# Mutating a helical minibinder against PilM

The starting design is a 73-residue minibinder that lays two helices against PilM, a type IV pilus biogenesis protein from Pseudomonas.

Target sequence: MPLLWLFFAILLTSQALFNTHQAGITQAMTDAEISATAGSILVYRNFVAMYAESNPAFVGSAGDVQMSIPSWYIRPPGLNNYIVTGRSYVYYTTMLPGLVGSLAAKTESTTVGTNVGGVLNSPNTGNTGIVLPAQVPVAATVIVQ

Starting design: DSESEALLKRAKRVRKQHRNFFKSLEKAIEEILDNGPLDDDEREFLTALYKYVKKKSKASDKLFEKIEKKLKQ

Predicted structure:
């Protein structure tokens, strides 16, 4: 069912609220910020992946109107995409420590990481060998689909 | 002090971020329930998910309200 990704995004973003009963205020706010940001990134990744699958010859960055992103979705500043014939790179350039680890843990994926020297570096496995397009900035948080 | 003021500003920003995200999810579910062809199982699942999202949105707001109150005092 194509709605499972929405269910996972909701569940993953709400986990931080349970943890705040056990942590200090600063940690609670950090967890909440990571949770909301991760959820927004996962929603965007789904739109980009659907567009890439529906347009297998497409190369480039797809715009919000081009992807028919619904009006209820508010894309965080710094969240963008690049697509190469069915393969999508969703990247986030705003610094938020802990975001990459949260995304990797919540998705149980080795295709989530950071751009280290043009290669995807997974918090779980280190250097993945996946070469990233030049359009993906260094140090960005990246999801490859 | 100045650390408390910085934390309060961050709390207000993160609360808004959470509120906007939950509102977006509520709208997404509403549109699917209103417009999609859904079988009974899909409708039941989305209805439960909608209630869960609303409950968590309220819990998030209450948590941040308490944090903001503590940081002001």
């Amino acid at each position: 069912m194509p709605l499972l990704w929405l269910f996972f995004a909701i569940l993953l973003t709400s986990q931080a609220l349970f943890n705040t009963h056990q942590a200090g205020i600063t940690q609670a706010m950090t967890d909440a910020e990571i949770s909301a940001t991760a959820g927004s990134i996962l929603v965007y990744r789904n739109f980009v992946a659907m567009y890439a699958e529906s347009n297998p010859a497409f190369v480039g960055s797809a715009g919000d109107v081009q992807m028919s992103i619904p009006s209820w979705y508010i894309r965080p500043p710094g969240l963008n995409n690049y697509i190469v014939t069915g393969r999508s790179y969703v990247y986030y350039t705003t610094m938020l420590p802990g975001l990459v680890g949260s995304l990797a843990a919540k998705t149980e994926s080795t295709t989530v990481g950071t751009n280290v020297g043009g290669v995807l570096n997974s918090p779980n496995t280190g250097n993945t060998g996946i070469v990233l397009p030049a359009q993906v900035p260094v140090a960005a948080t990246v999801i490859v689909q | 002090d100045s650390e408390s003021e910085a934390l309060l500003k961050r709390a207000k920003r993160v609360r808004k971020q959470h509120r906007n995200f939950f509102k977006s999810l509520e709208k997404a579910i509403e549109e699917i329930l209103d417009n999609g062809p859904l079988d009974d199982d899909e409708r039941e699942f989305l209805t439960a998910l909608y209630k869960y999202v609303k409950k968590k949105s309220k819990a998030s707001d209450k948590l941040f309200e308490k944090i903001e109150k503590k940081l002001k005092q």

All structures and binding changes here are computed, and none has been checked by measurement.

On the binder's first helix, R10 and R13 form salt bridges with target E33, F21 lies against target G39 and S40, and S24, K27, A28 and E31 gather around target W72. The second helix meets target L3, F7 and I10 near one end and I25 near the other.

## V14->M, E42->A, F64->V

With these mutations, the complex is predicted to form less readily. Binder V14 and F64 both touch target A32 in the starting design, while binder E42 has no stable partner. Resizing both side chains around one alanine may spoil the fit, but the mutant cannot be placed reliably, and no single mutation can be blamed. The starting design stays.

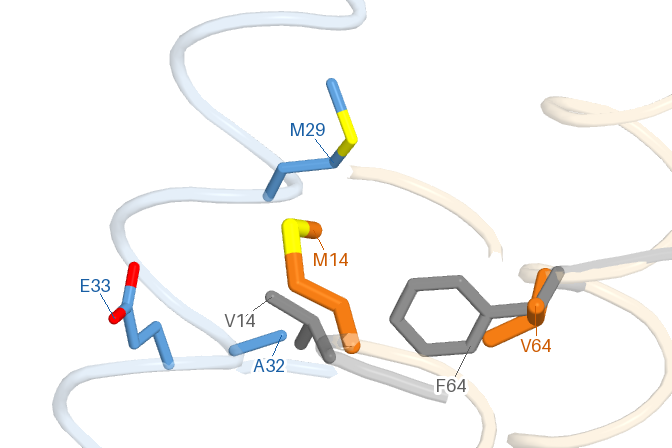
V14->M and F64->V overlaid on the earlier pose, with old side chains gray, new ones orange and target M29, A32 and E33 blue. These views use one predicted model apiece and draw its polar contacts as dashes; only those that persist from model to model count as bonds in the text.

## S24->F

With the starting design as the baseline, S24->F greatly raises predicted affinity. The serine touches target W72 and hydrogen-bonds to its backbone. Phenylalanine gives up that bond but reaches target V43, F47, W72 and Y73.

Burying a ring among these hydrophobic and aromatic side chains probably outweighs the losses, which include binder E31's hydrogen bond to target W72. Binder I67 also picks up target M29. F24 is carried forward.

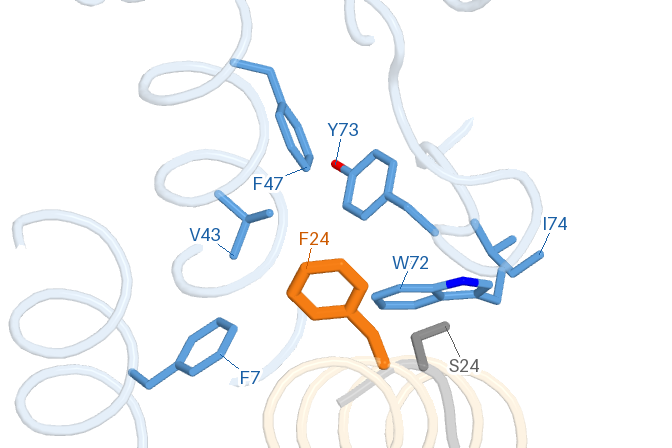
S24->F among target F7, V43, F47, W72, Y73 and I74.

## H18->V, K27->E, L46->A

Under these mutations, modelled affinity moves upward. Binder V18 keeps target L17 and A32 but loses the histidine's contact with A36 and its hydrogen bond to the A32 backbone. E27 rests on target W72 as the lysine did, and A46 meets target L4, where the leucine had no lasting contact.

Binder F21 and F22 also gain target L17 and F18, respectively. Smaller side chains may let the helices settle differently, though the contributions cannot be separated. All three are kept.

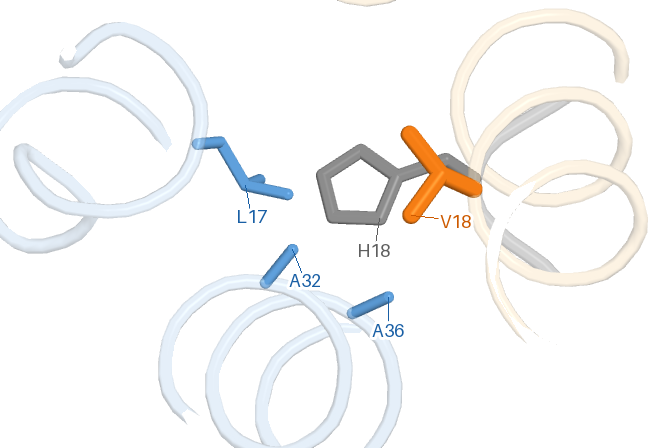
H18->V beside target L17, A32 and A36.

## N20->R

The predicted outcome of N20->R for target engagement is a large loss. The asparagine, on the first helix, sits against target I74, and the mutant has no dependable placement. A long, charged side chain may be a poor neighbour for that isoleucine. N20 stays.

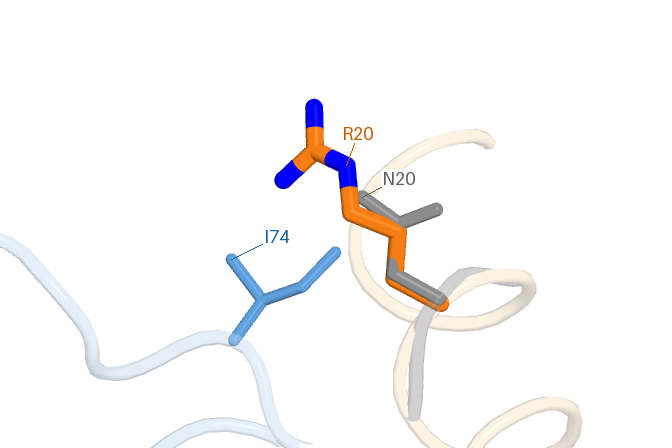
N20->R beside target I74.

## E27->Y

E27->Y gets flagged for a predicted loss of affinity. An aromatic ring beside target W72 looks reasonable, but glutamate and tyrosine both touch that tryptophan, and the contacts do not explain the drop. E27 is retained.

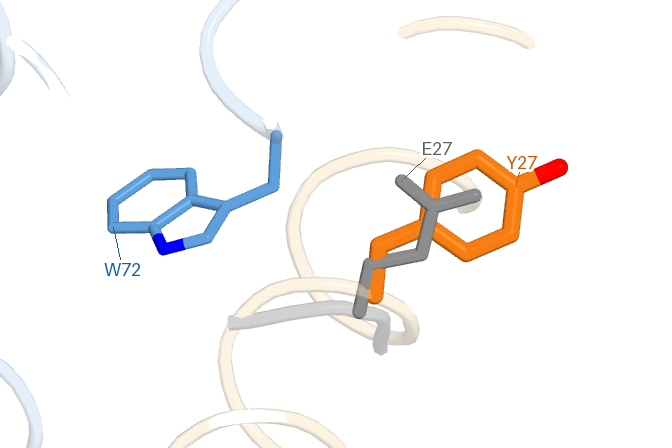
E27->Y beside target W72.

## L7->F

In the model, the L7->F mutant seems to bind less strongly than the best design so far. Early in the first helix, leucine only grazes target T26 and M29, and phenylalanine only grazes M29. The extra bulk apparently finds nothing to fill, although why it hurts is unclear, since binder V14 gains contact with target M29. L7 stays.

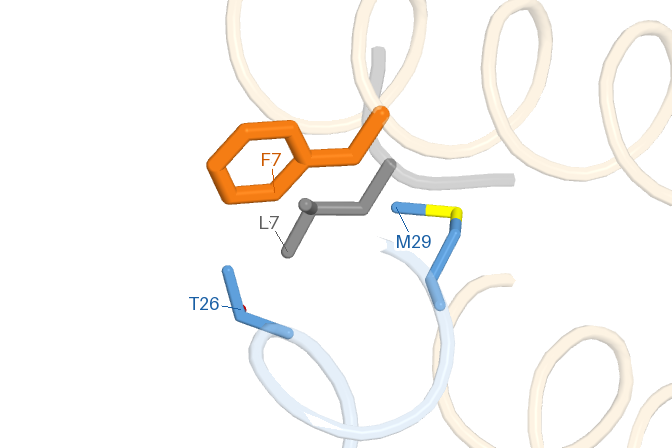
L7->F near target T26 and M29.

## R10->E

If the binder takes R10->E, the complex is expected to form far less readily. The arginine touches target M29, hydrogen-bonds to T30 and forms a salt bridge with E33. The mutant finds no convincing pose, plausibly because reversing the charge turns attraction to E33 into repulsion. R10 is kept.

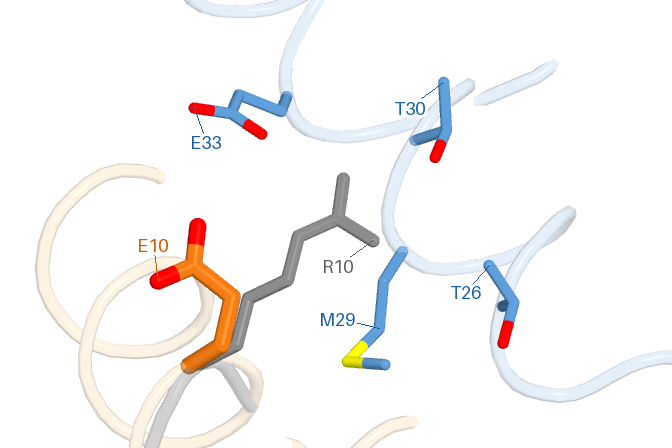
R10->E overlaid on the earlier pose, with target T26, M29, T30 and E33.

## K56->I

Relative to the best design so far, K56->I sharply lowers computed affinity. This second-helix lysine leans on target F18, and the mutant's position is uncertain. Lysine's long, flexible carbon chain may reach the ring in a way that shorter, branched isoleucine cannot. K56 remains.

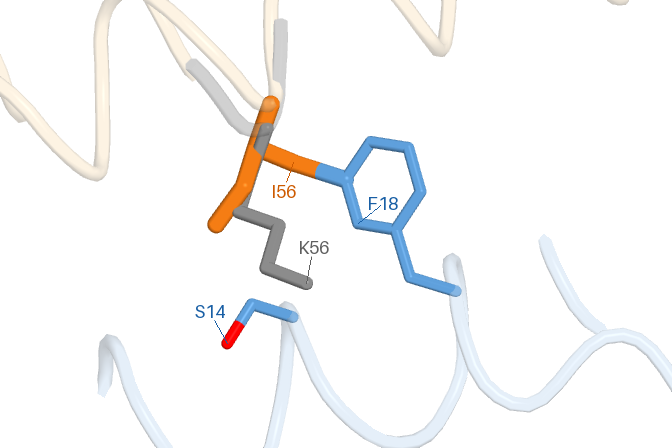
K56->I near target S14 and F18.

## F21->M, I32->V, I67->L

Under this combination, predicted affinity moves far downward. Binder F21 spans target I10, L17, A36 and G39. In the mutant's shifted pose, M21 keeps target I10 and G39 but trades L17 and A36 for L6 and A9. V32 loses the isoleucine's hold on target L4, and L67 merely brushes target I25 and M29, where I67 was well seated.

Each swap is conservative, but together they appear to loosen several hydrophobic patches. None is kept.

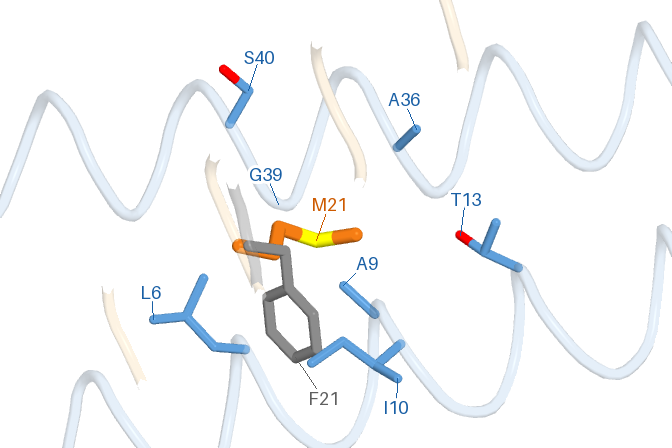
F21->M with the old binder overlaid on the new pose, near target L6, A9, I10, A36 and G39.

## V14->L, L25->Y, I67->R

The computed result for target engagement is a large loss. Beforehand, binder V14 touches target E33, L25 touches target F7 and L11, and I67 touches target I25 and M29. The new contacts cannot be trusted, but a bulky tyrosine and a charged arginine could each disrupt a greasy patch. The set is dropped.

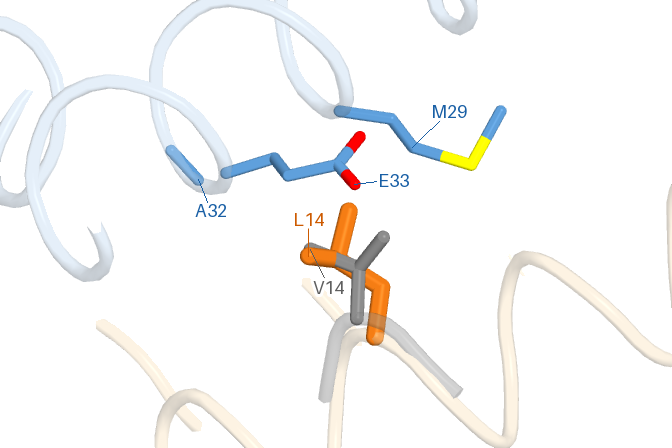
V14->L overlaid on the earlier pose, with target M29, A32 and E33.

## A28->K, I29->T, K56->E

The flag on this mutant is a large predicted affinity loss. Binder A28 nestles against target F7 and W72, I29 also touches target F7, and K56 meets target F18. No reliable complex emerges. Crowding at position 28, polarity at 29 or negative charge at 56 could each disturb these aromatic contacts. None carries forward.

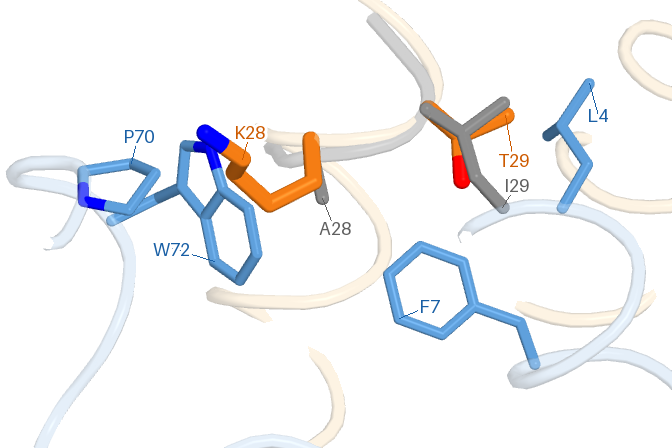
A28->K and I29->T overlaid on the earlier pose, with target L4, F7, P70 and W72.

## R13->L

It seems from the prediction that R13->L binds far less strongly than the best design so far. Leucine cannot replace the arginine's salt bridge to target E33, and the mutant has no clear docking position. Together with R10->E, this suggests that both arginines matter around that glutamate. R13 stays.

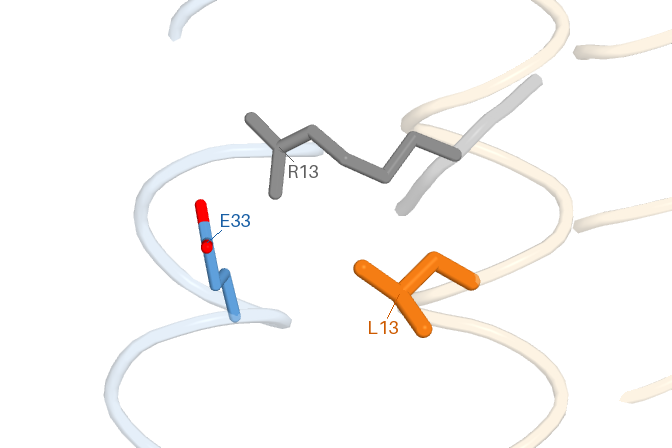
R13->L beside target E33.

## E42->L

With E42->L, the complex is predicted to form less readily. The glutamate, on the second helix, touches target M1, whereas leucine finds no consistent partner. The binder also shifts, and its V18 and F21 both lose target L17, so the cost may lie partly away from the mutation. E42 is retained.

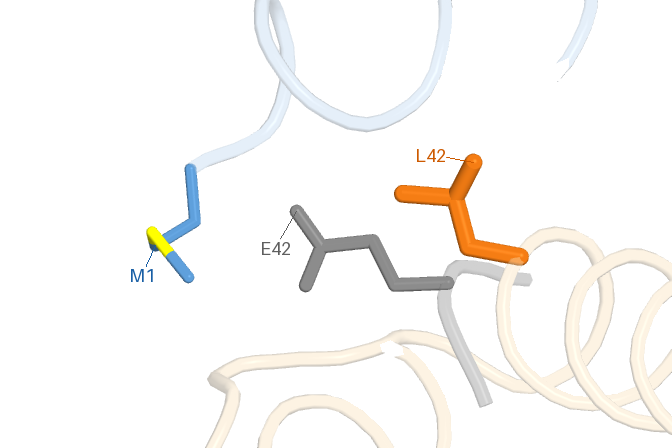
E42->L near target M1.

## F24->I, L49->Y, F64->Y

Against the best design so far, these mutations greatly lower modelled affinity. Binder F24 contacts target S40, V43, W72 and Y73, L49 lies on target L4 and F8, and F64 covers target A32. The mutant's placement is unresolved. Losing the ring at 24 is a plausible cause, but so is adding hydroxyl groups at nonpolar contacts. All three are discarded.

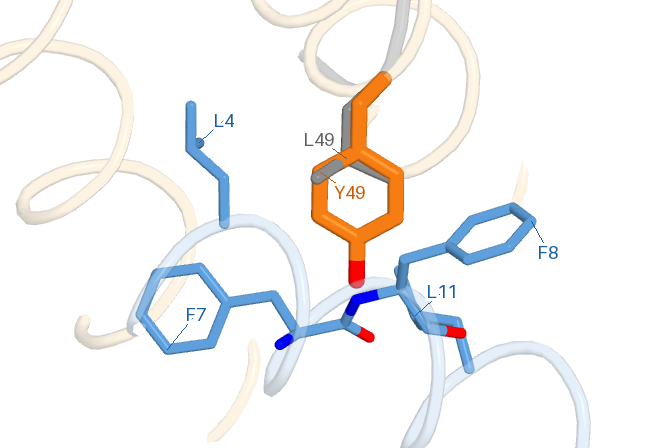
L49->Y overlaid on the earlier pose, with target L4, F7, F8 and L11.

## V14->I, I32->T

Under this pair, expected affinity falls steeply. Binder V14 touches target E33 and I32 touches target L4, but the mutant yields no trustworthy arrangement. Extra bulk may crowd the salt bridges, or threonine may suit the target's leucine poorly. Neither is kept.

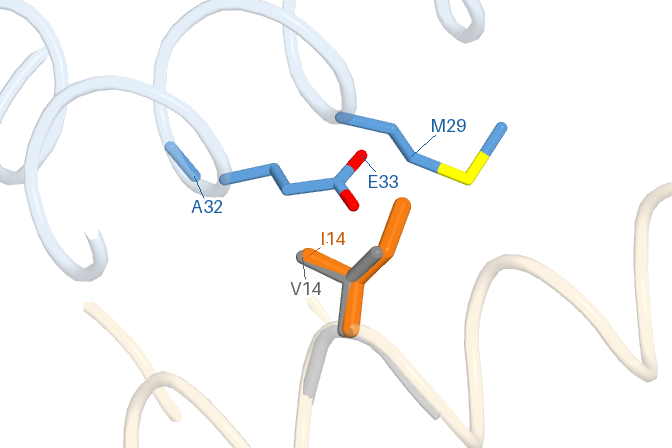
V14->I overlaid on the earlier pose, with target M29, A32 and E33.

## A28->G, V53->A

The predicted outcome for target engagement is an improvement. G28 only skims target F7 and W72, which the alanine rested against, and A53 stays as marginal to target L11 as the valine was. Elsewhere, binder I32 gains target L3 and L49 gains target F7, while V18 loses target A32.

Glycine usually costs helix stability, but trimming these side chains may let the target's first helix sit closer. Neither mutation is tested alone, and both are kept.

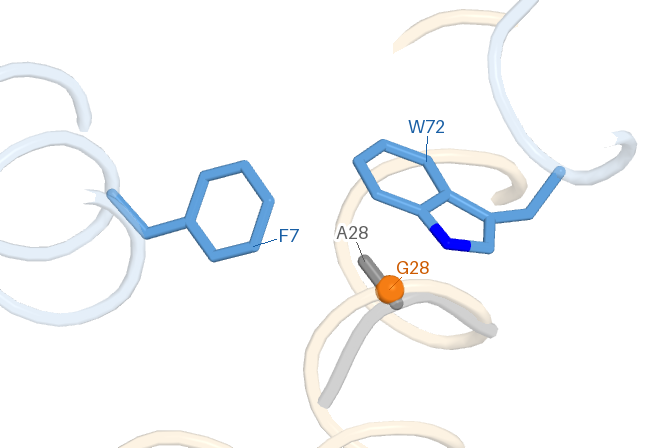
A28->G beside target F7 and W72.

## What this target wants from a binder

The best design overall carries H18->V, S24->F, K27->E, A28->G, L46->A and V53->A. It has a confidently modelled interface and is predicted to bind far better than the starting design.

Final design: DSESEALLKRAKRVRKQVRNFFKFLEEGIEEILDNGPLDDDEREFATALYKYAKKKSKASDKLFEKIEKKLKQ

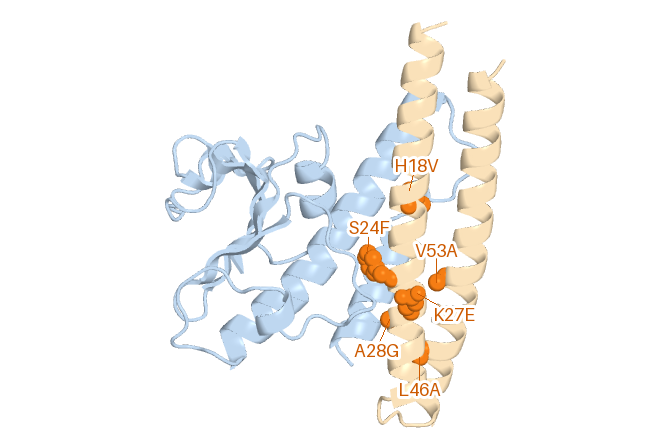
The whole final complex, with the target pale blue, the binder pale orange and side chains that differ from the start as orange spheres.

The predictions most clearly favour phenylalanine at binder position 24, facing target V43, W72 and Y73, and arginines at 10 and 13, facing target E33. Single mutants also favour keeping binder L7, N20, E27, E42 and K56 over the replacements tried.

Much of the remaining interface is hydrophobic: binder F21 spans target I10, L17 and A36, binder L25, I29, I32 and L49 line the target's first helix, and binder I67 covers target I25 and M29. Compact residues appear suitable at binder positions 14, 18, 28, 46 and 53. These preferences are less certain because they come from combined mutations.

The predictions argue against removing either arginine, making the hydrophobic contacts polar, or assuming that a larger or greasier side chain will help wherever it lies near the target.